Designing a minibinder for a STAS domain protein

The target, a STAS domain protein from Roseimaritima, poses a problem of mixed chemistry. Its site spans helices and loops where nonpolar methionine, valine and leucine side chains lie among small polar groups, arginines and a glutamate. A binder must cover oily surface while accommodating neighbors that give up water reluctantly.

Target sequence: MATELSDRVEFSTLGSQLVAKLMDARIVSGRVATQIRERLTTALDRQGSAVRSVRIDLACVEMIGSAGLNELIGFRTRARGQGMTVELTDAQPQVREVLIMTRLDRVFDVPDVFHEEDQTS

Starting binder, 93 residues: PRRRVRRMDIDGFRITVEVDEDGNITVRIRDEDGNEVTARYRLGDDVLIAILRFLEAFLYYIFKDDDDEEERIRIALKILREVARFLYENDDD

Backbone model:
């Protein structure tokens, strides 16, 4: 386990899925966003071929700006380059709104924004 | 295709968004002191994040030495919400 930086992302594995829980309530600075992306990337690269998908758990995140969004996109690009899917889960309402309005819920391979308004189409 | 323009006043900023018939997007933001910037985009998968970055950069410039980074992003997101609503409100028509 990483020491100091493990406080930003908590990792676990569920079958062939790497689960990454983001621990920061606010992902608004470039520094925080970069450190999160670095943790995600290190964990992904360590998994090798055992991991087929990554779930990024956003339950603790209360606010995210362009820096955080861009680093998530960069991580997704890397994961896709390795043949893996990335989904974002458990977003709080305001963060979910940001993901929807920026259309990132459609860019990640499994836009799992299942809620009572789940629509076909 | 139709050209569309929307003006918004949000938190002391005037934002003008134009989408021309070719899908080119022009975003202008002006504060109460007359500082104004304009950026141009093509409609695409990442255009809203690019606009968000543009808004954050402008607000950072306006607030400079203010360490209230959260407030700048909150304002940028408020503006982005209305810009996104405008950009995509007619795609269903």
């Amino acid at each position: 386990m990483a020491t100091e930086l493990s406080d930003r992302v908590e990792f676990s594995t569920l079958g062939s899925q790497l689960v990454a829980k983001l621990m920061d309530a606010r992902i608004v600075s470039g520094r925080v966003a970069t450190q999160i992306r670095e943790r995600l990337t290190t964990a992904l690269d360590r998994q090798g071929s055992a991991v087929r998908s990554v779930r990024i758990d956003l339950a603790c995140v209360e606010m995210i700006g362009s820096a955080g969004l861009n680093e998530l996109i960069g991580f997704r690009t890397r994961a896709r380059g390795q043949g893996m899917t990335v989904e974002l889960t458990d977003a709080q309402p305001q963060v979910r709104e940001v993901l929807i309005m920026t259309r990132l819920d459609r860019v990640f391979d499994v836009p799992d924004v299942f809620h009572e308004e789940d629509q076909t189409s | 295709p139709r050209r569309r323009v929307r003006r918004m006043d949000i938190d002391g900023f005037r934002i003008t968004v134009e989408v021309d018939e070719d899908g080119n997007i022009t975003v202008r933001i002006r504060d109460e002191d007359g500082n104004e910037v304009t950026a141009r985009y093509r409609l695409g998968d990442d255009v809203l994040i690019a606009i968000l970055r543009f808004l954050e950069a402008f607000l950072y410039y306006i607030f400079k030495d203010d360490d209230d980074e959260e407030e700048r992003i909150r304002i940028a997101l408020k503006i982005l919400r209305e810009v996104a609503r405008f950009l995509y409100e007619n795609d269903d028509d």

All structures and binding effects described here are computed, and none is measured. Each trial makes replacements in the working design, the best binder so far, and is judged against it. Replacements carry forward only where stated.

Q: What happens on changing the binder's isoleucine 73 to valine?

A: Predicted affinity increases, and Val73 enters the working design. This position in the binder's second helix still rests against target Val28 and Met63 but leaves Gly65, which binder Leu52 now reaches. Trimming one carbon may let the helices settle more comfortably while keeping a nonpolar contact.

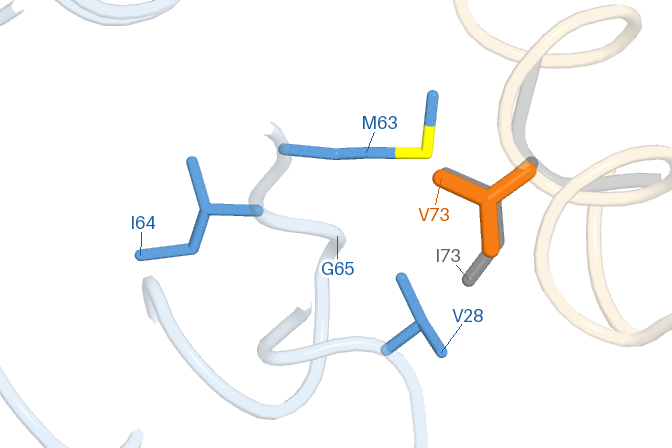
Isoleucine 73 to valine, with the old side chain gray, the new one orange, and target Val28, Met63 and Gly65 blue. The close-ups each come from a single predicted structure, whose polar contacts are dashed; only those that persist from model to model count as bonds in the text.

Q: What follows from aspartate 46 to serine, leucine 48 to tyrosine and alanine 84 to proline?

A: The set is predicted to be harmless, but offers no gain and is not kept. Loop position 46 makes no lasting contact either way, and Tyr48 meets target Thr102 and Arg103 as leucine does. Pro84 leans on target Met101 while binder Leu80 loses it, possibly an even trade.

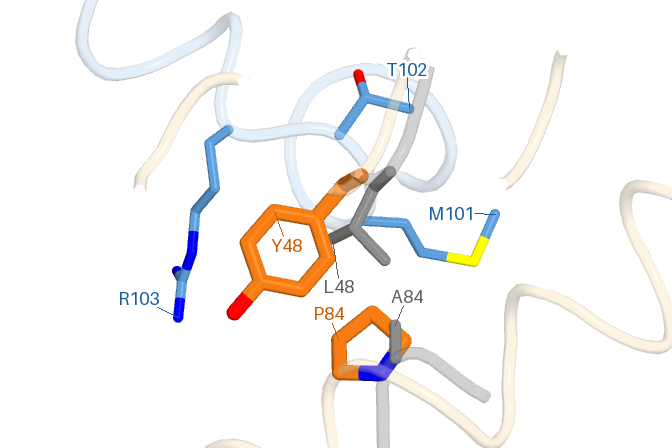
Leucine 48 to tyrosine and alanine 84 to proline, with target Met101, Thr102 and Arg103.

Q: How do glutamate 70 to methionine, valine 73 to glutamate and alanine 84 to glycine fare?

A: The design ranks worse. Met70 stays against target Arg26 but cannot form glutamate's salt bridge. Glu73 loses target Val28 and brings a charge beside nonpolar Met63, while Gly84 gives up a faint touch on target Met101. Any of these could contribute.

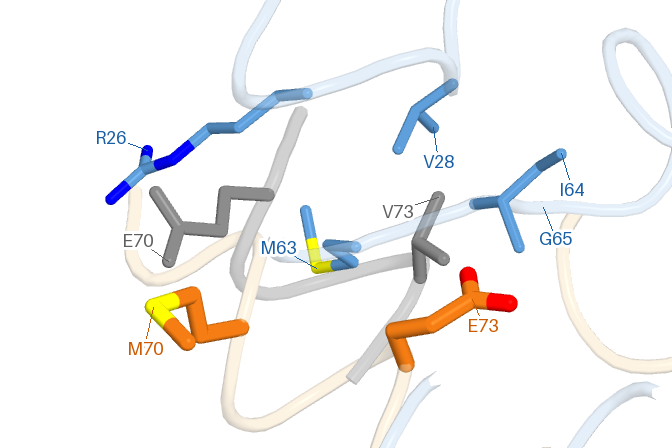
Valine 73 to glutamate and glutamate 70 to methionine, with target Arg26, Val28 and Met63.

Q: What does leucine 80 to aspartate do?

A: It is predicted to weaken binding. Both side chains reach target Met101 from the second helix, so the likely cost is chemical: a carboxylate sheds water beside methionine without gaining a polar partner.

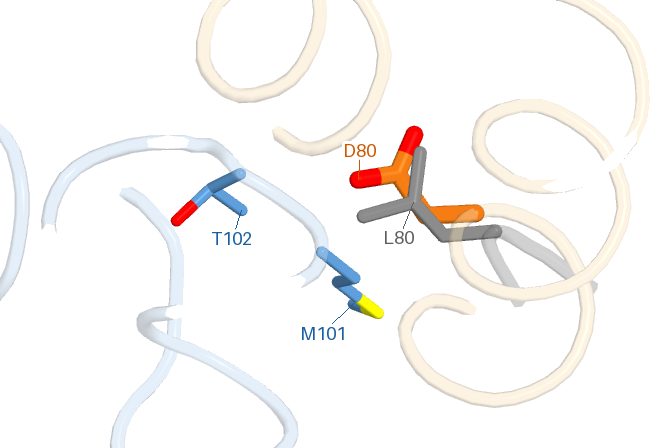
Leucine 80 to aspartate, with target Met101 and Thr102.

Q: What about glutamate 56 to alanine, leucine 80 to threonine and tyrosine 88 to glutamine?

A: Predicted affinity decreases sharply, and the binder cannot be placed reliably. In the working design, Glu56 hydrogen-bonds to the backbone and side chain of target Ser66, while Leu80 and Tyr88 meet target Met101 and Arg103, respectively. Alanine's side chain cannot make those bonds, though its share of the loss is unknown.

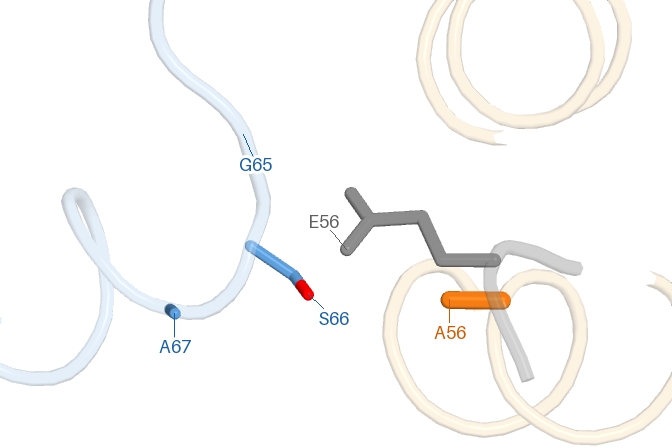
Glutamate 56 to alanine, with target Gly65, Ser66 and Ala67.

Q: What comes of leucine 52 to valine with alanine 84 to arginine?

A: The pair is computed to be very unfavorable. The shorter Val52, in the first helix, only grazes target Ser66. Arg84 gains a hydrogen bond to the backbone of target Met101 but approaches the target's positive Arg103. Poorer packing and repulsion may outweigh that bond.

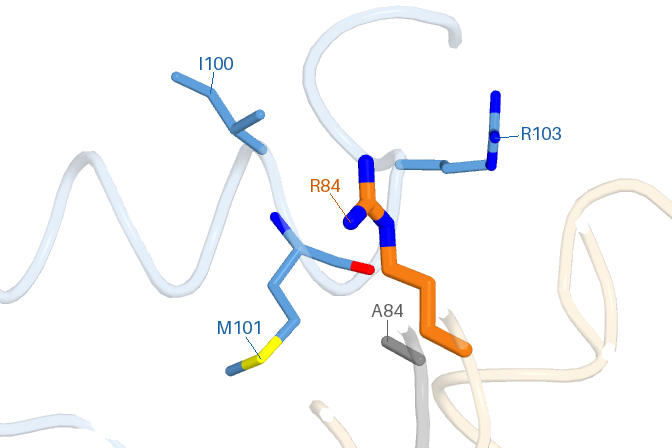
Alanine 84 to arginine, with target Ile100, Met101 and Arg103.

Q: How do isoleucine 49 to leucine, leucine 77 to isoleucine and aspartate 91 to glutamate fare?

A: Together they are predicted to strengthen binding, and all three are kept. Leu49, in the first helix, retains target Thr102 and trades Leu104 for Ser66 and Leu69. Ile77 stays on target Val98, and Glu91 lacks aspartate's salt bridge to target Arg103 in this model. A better fit from altered branching is plausible, but no replacement is isolated.

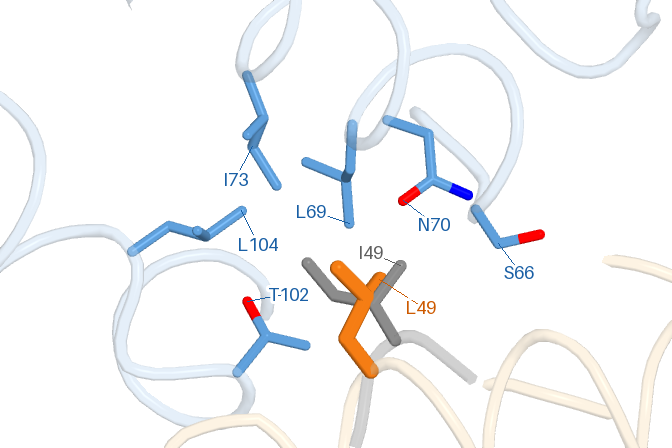
Isoleucine 49 to leucine, with target Ser66, Leu69, Thr102 and Leu104.

Q: What follows from glutamate 70 to lysine, tyrosine 88 to lysine and aspartate 93 to lysine?

A: These replacements are predicted to be harmful. Lys70 turns a salt bridge with target Arg26 into a meeting of like charges, and Lys88 loses tyrosine's contact with target Arg103. Terminal position 93 remains unengaged. Added positive charge probably suits these arginines poorly.

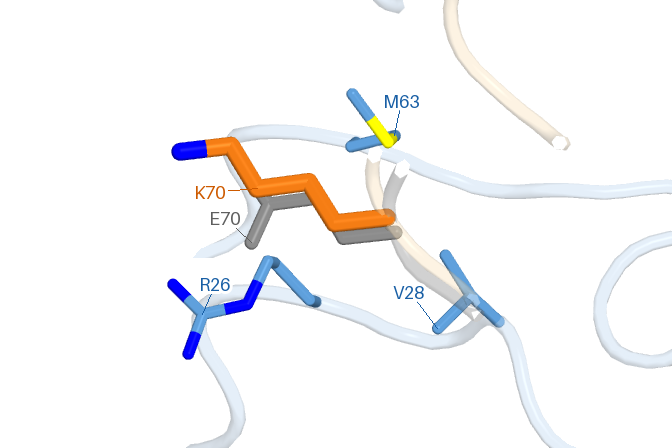
Glutamate 70 to lysine, with target Arg26, Val28 and Met63.

Q: What about leucine 52 to histidine, arginine 53 to threonine and leucine 80 to phenylalanine?

A: This design ranks far worse. Yet Thr53 gains a hydrogen bond to target Asn70, Phe80 engages target Met101 and Thr102 more fully, and His52 keeps target Ser66, although binder Leu49 loses it. Burying a polar histidine may be costly, but the contacts do not explain so large a drop.

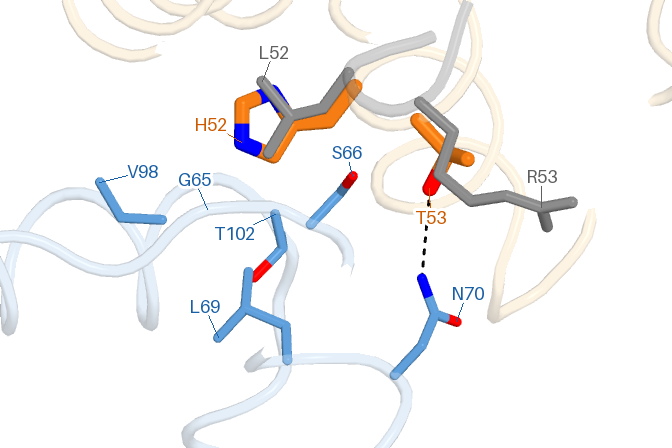
Leucine 52 to histidine and arginine 53 to threonine, with target Ser66, Leu69 and Asn70.

Q: What comes of aspartate 45 to threonine, glutamate 56 to tyrosine and isoleucine 77 to phenylalanine?

A: Binding is predicted to weaken greatly, and no dependable bound arrangement emerges. The replacements remove the loop carboxylate that pairs with target Arg103 and Arg106, and the one that holds target Ser66. They also put a bulky ring where isoleucine meets target Val98. Lost polar bonds and crowding are both possible causes.

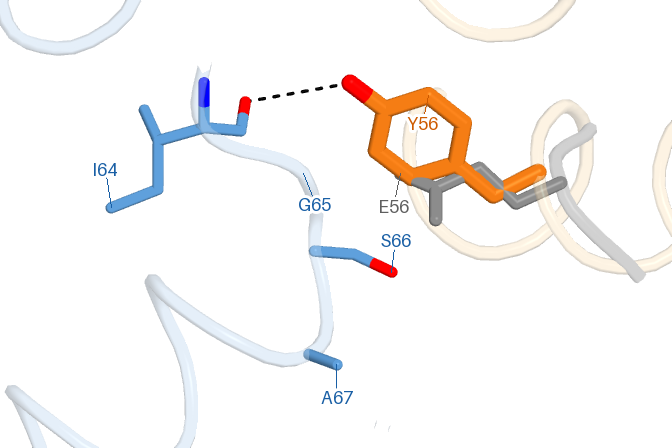
Glutamate 56 to tyrosine, with target Gly65, Ser66 and Ala67.

Q: What happens with arginine 53 to glutamate and asparagine 90 to tyrosine?

A: The pair is predicted to be helpful and joins the working design. Glu53 keeps target Ser66 and adds a hydrogen bond to Asn70, while binder Tyr88 gains one to the backbone of target Met101. Position 90 has no lasting target contact before or after, so Glu53 seems the likelier contributor, though Tyr90 could act indirectly.

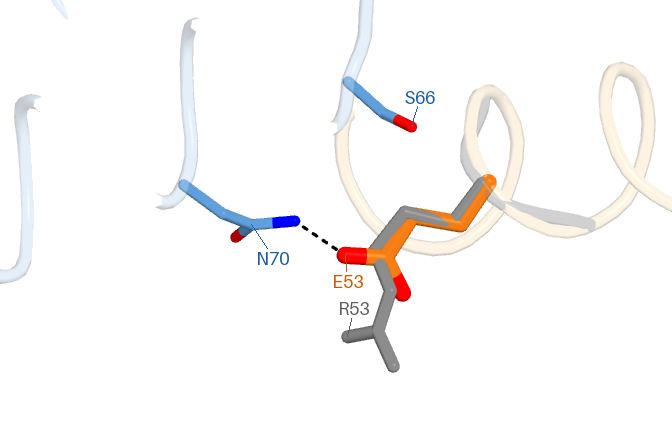
Arginine 53 to glutamate, with target Ser66 and Asn70.

Q: What does alanine 84 to arginine do alone?

A: Predicted affinity decreases. Contact with target Met101 persists, but binder Tyr88 loses its bond to that residue's backbone, and binder Glu91 loses a salt bridge it now makes with target Arg103. The long, positive side chain appears to disturb its neighbors. The steeper fall when it accompanies Val52 suggests that valine also costs something, although the working designs differ.

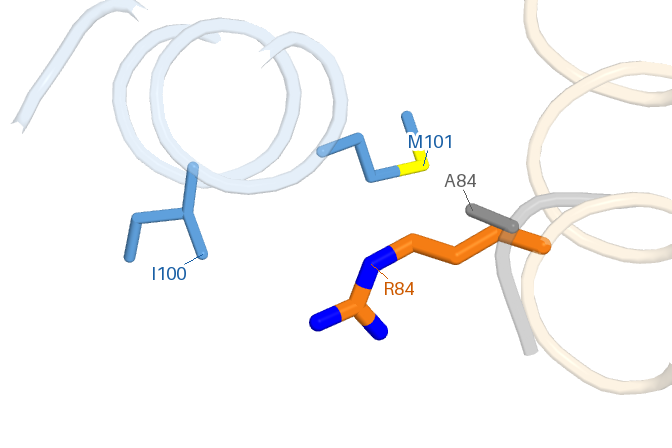
Alanine 84 to arginine, with target Ile100 and Met101.

Q: How do valine 73 to asparagine and alanine 84 to valine fare?

A: They are computed to be unfavorable. Both positions keep their partners, but the first helix loses contacts, including the bond from Glu53 to target Asn70. A polar amide may suit target Val28 and Met63 poorly, or extra bulk against target Met101 may shift the binder.

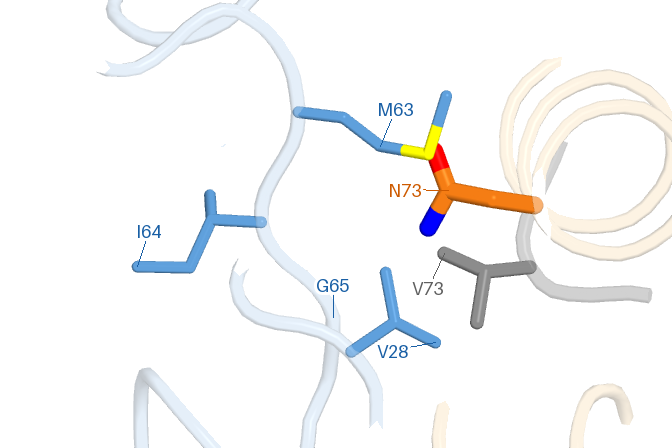
Valine 73 to asparagine, with target Val28 and Met63.

Q: What follows from aspartate 20 to serine and glutamate 69 to aspartate?

A: The ranking hardly moves, and neither is kept. Position 20 lies on a strand without engaging the target. Asp69, in the second helix, touches target Val28 instead of Ser29 and retains its charge, apparently a minor adjustment.

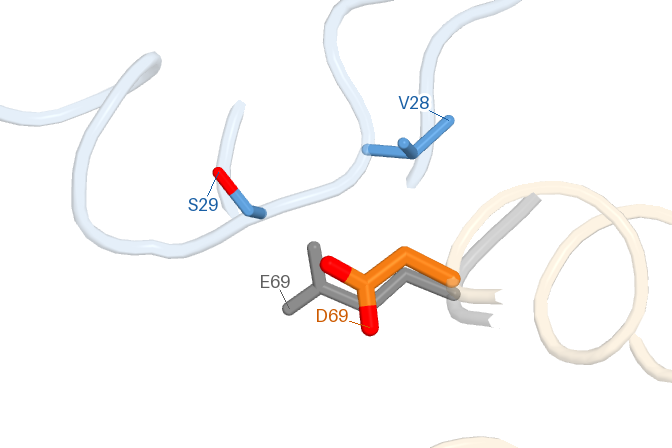
Glutamate 69 to aspartate, with target Val28 and Ser29.

Q: What does glutamate 56 to serine do?

A: It is predicted to be very harmful. Ser56 still hydrogen-bonds to the side chain of target Ser66 but loses the backbone bond and the close packing. Binder Leu49 and Glu53 also slip off that serine. Glutamate's reach and carboxylate seem to anchor the first helix, consistent with the poor results of the sets containing alanine or tyrosine here.

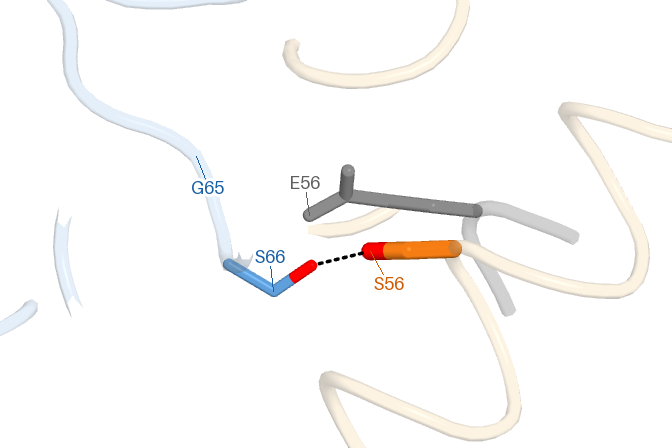
Glutamate 56 to serine, with target Gly65 and Ser66.

Q: What about leucine 49 to serine, glutamate 69 to leucine and glutamate 70 to leucine?

A: The design ranks far worse, with its placement too uncertain to read new contacts. Serine is probably too small to replace leucine against target Ser66, Leu69 and Thr102, and Leu70 cannot form a salt bridge with target Arg26. The effect of binder position 69, formerly against target Ser29, cannot be separated.

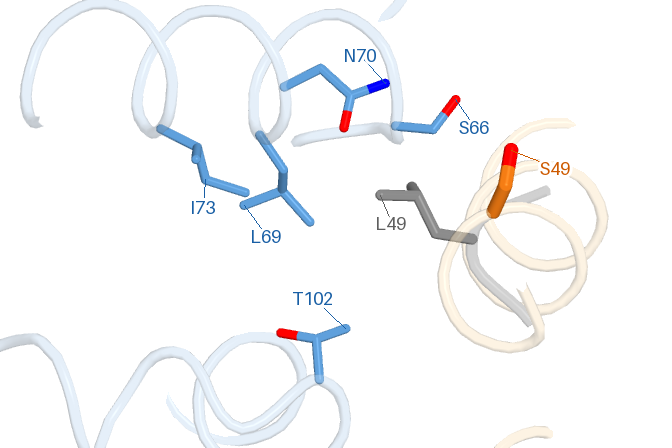
Leucine 49 to serine, with target Ser66, Leu69 and Thr102.

Q: What does glutamate 69 to aspartate do alone?

A: Predicted affinity is essentially unchanged, so glutamate stays. The shorter acid only brushes target Val28 and Ser29, suggesting that glutamate's fuller contact with that serine contributes little.

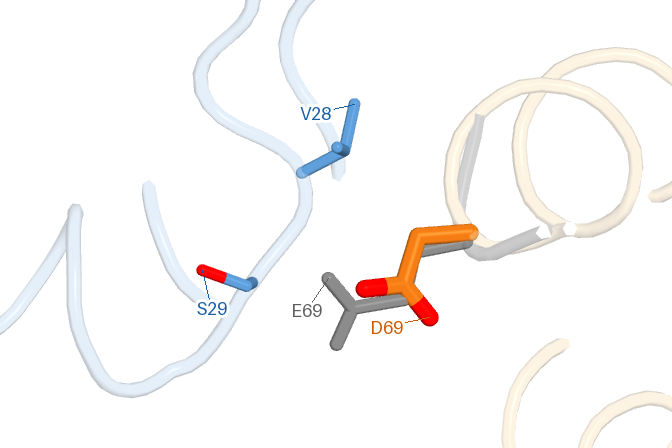
Glutamate 69 to aspartate, beside target Val28 and Ser29.

Q: What comes of proline 1 to asparagine?

A: It is predicted to be harmless, without any benefit, and is not kept. Neither residue engages the target from this terminal loop.

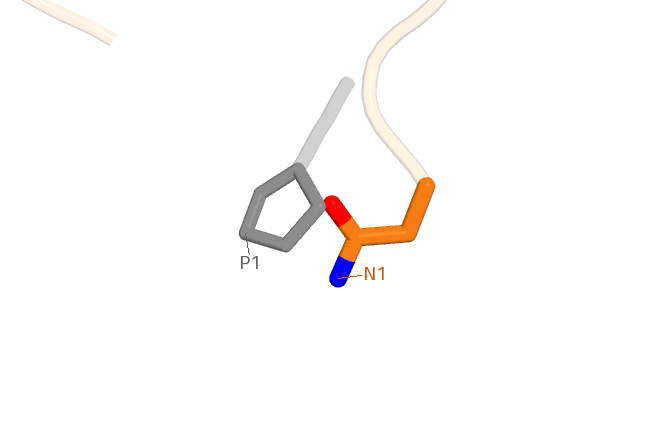
Proline 1 to asparagine, with no target residue near enough to draw.

Q: What happens with leucine 49 to glutamine and tyrosine 88 to isoleucine?

A: Predicted affinity decreases steeply. Gln49 gains a hydrogen bond to target Asn70 and keeps Thr102, but leaves Ser66 and Leu69. Ile88 loses tyrosine's packing against target Met101 and Arg103, along with its hydrogen bonds to target Arg103 and the backbone of Ile100 and Met101. Both replacements plausibly contribute.

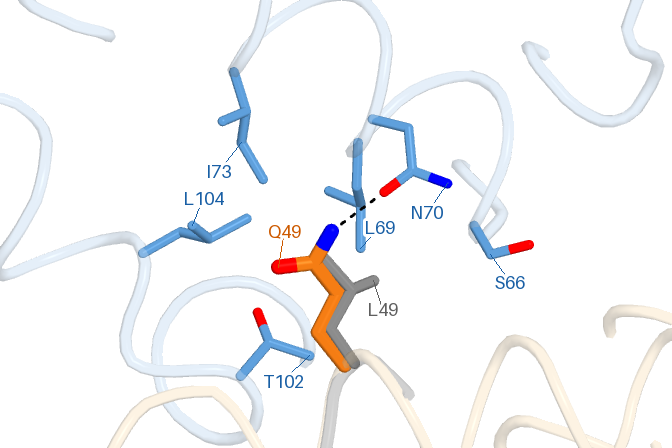
Leucine 49 to glutamine, with target Ser66, Leu69, Asn70 and Thr102.

The best design overall carries isoleucine 49 to leucine, arginine 53 to glutamate, isoleucine 73 to valine, leucine 77 to isoleucine, asparagine 90 to tyrosine and aspartate 91 to glutamate. It ranks far better than the start, and its interface is predicted with confidence.

Final binder: PRRRVRRMDIDGFRITVEVDEDGNITVRIRDEDGNEVTARYRLGDDVLLAILEFLEAFLYYIFKDDDDEEERVRIAIKILREVARFLYEYEDD

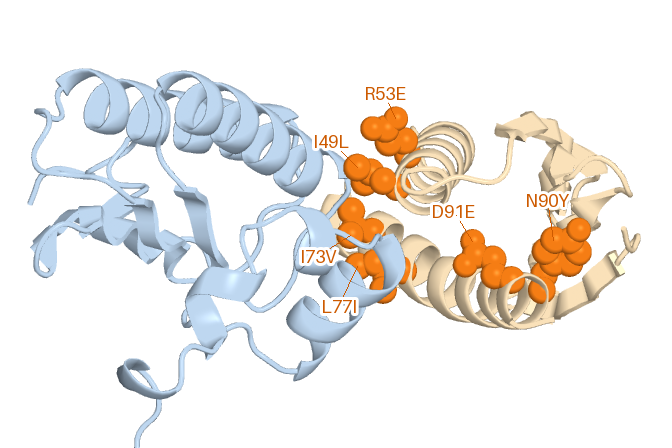
The final complex, with the target pale blue, the binder pale orange and side chains that differ from the start as orange spheres.

On the binder's first helix, the predictions favor Glu56 bonded to target Ser66, the preference most strongly supported by a single replacement. Combined trials suggest leucines at 49 and 52, and a glutamate at 53 reaching target Asn70. On the second helix they favor compact, nonpolar Val73 against target Val28 and Met63, an aliphatic residue at 77 against target Val98, and nonpolar Leu80 and small Ala84 near target Met101. Tyr88 appears valuable for both its ring and its hydroxyl, though it is never changed alone.

Around this core, the predictions favor complementary charges: binder Glu70 for target Arg26, and binder Asp45 and Glu91 for target Arg103. Binder Arg81 pairs with target Glu97 but goes untested. The predictions argue against positive charge near the target's arginines, polar or charged groups at binder positions 49, 73 and 80, and giving up nonpolar packing for a new hydrogen bond.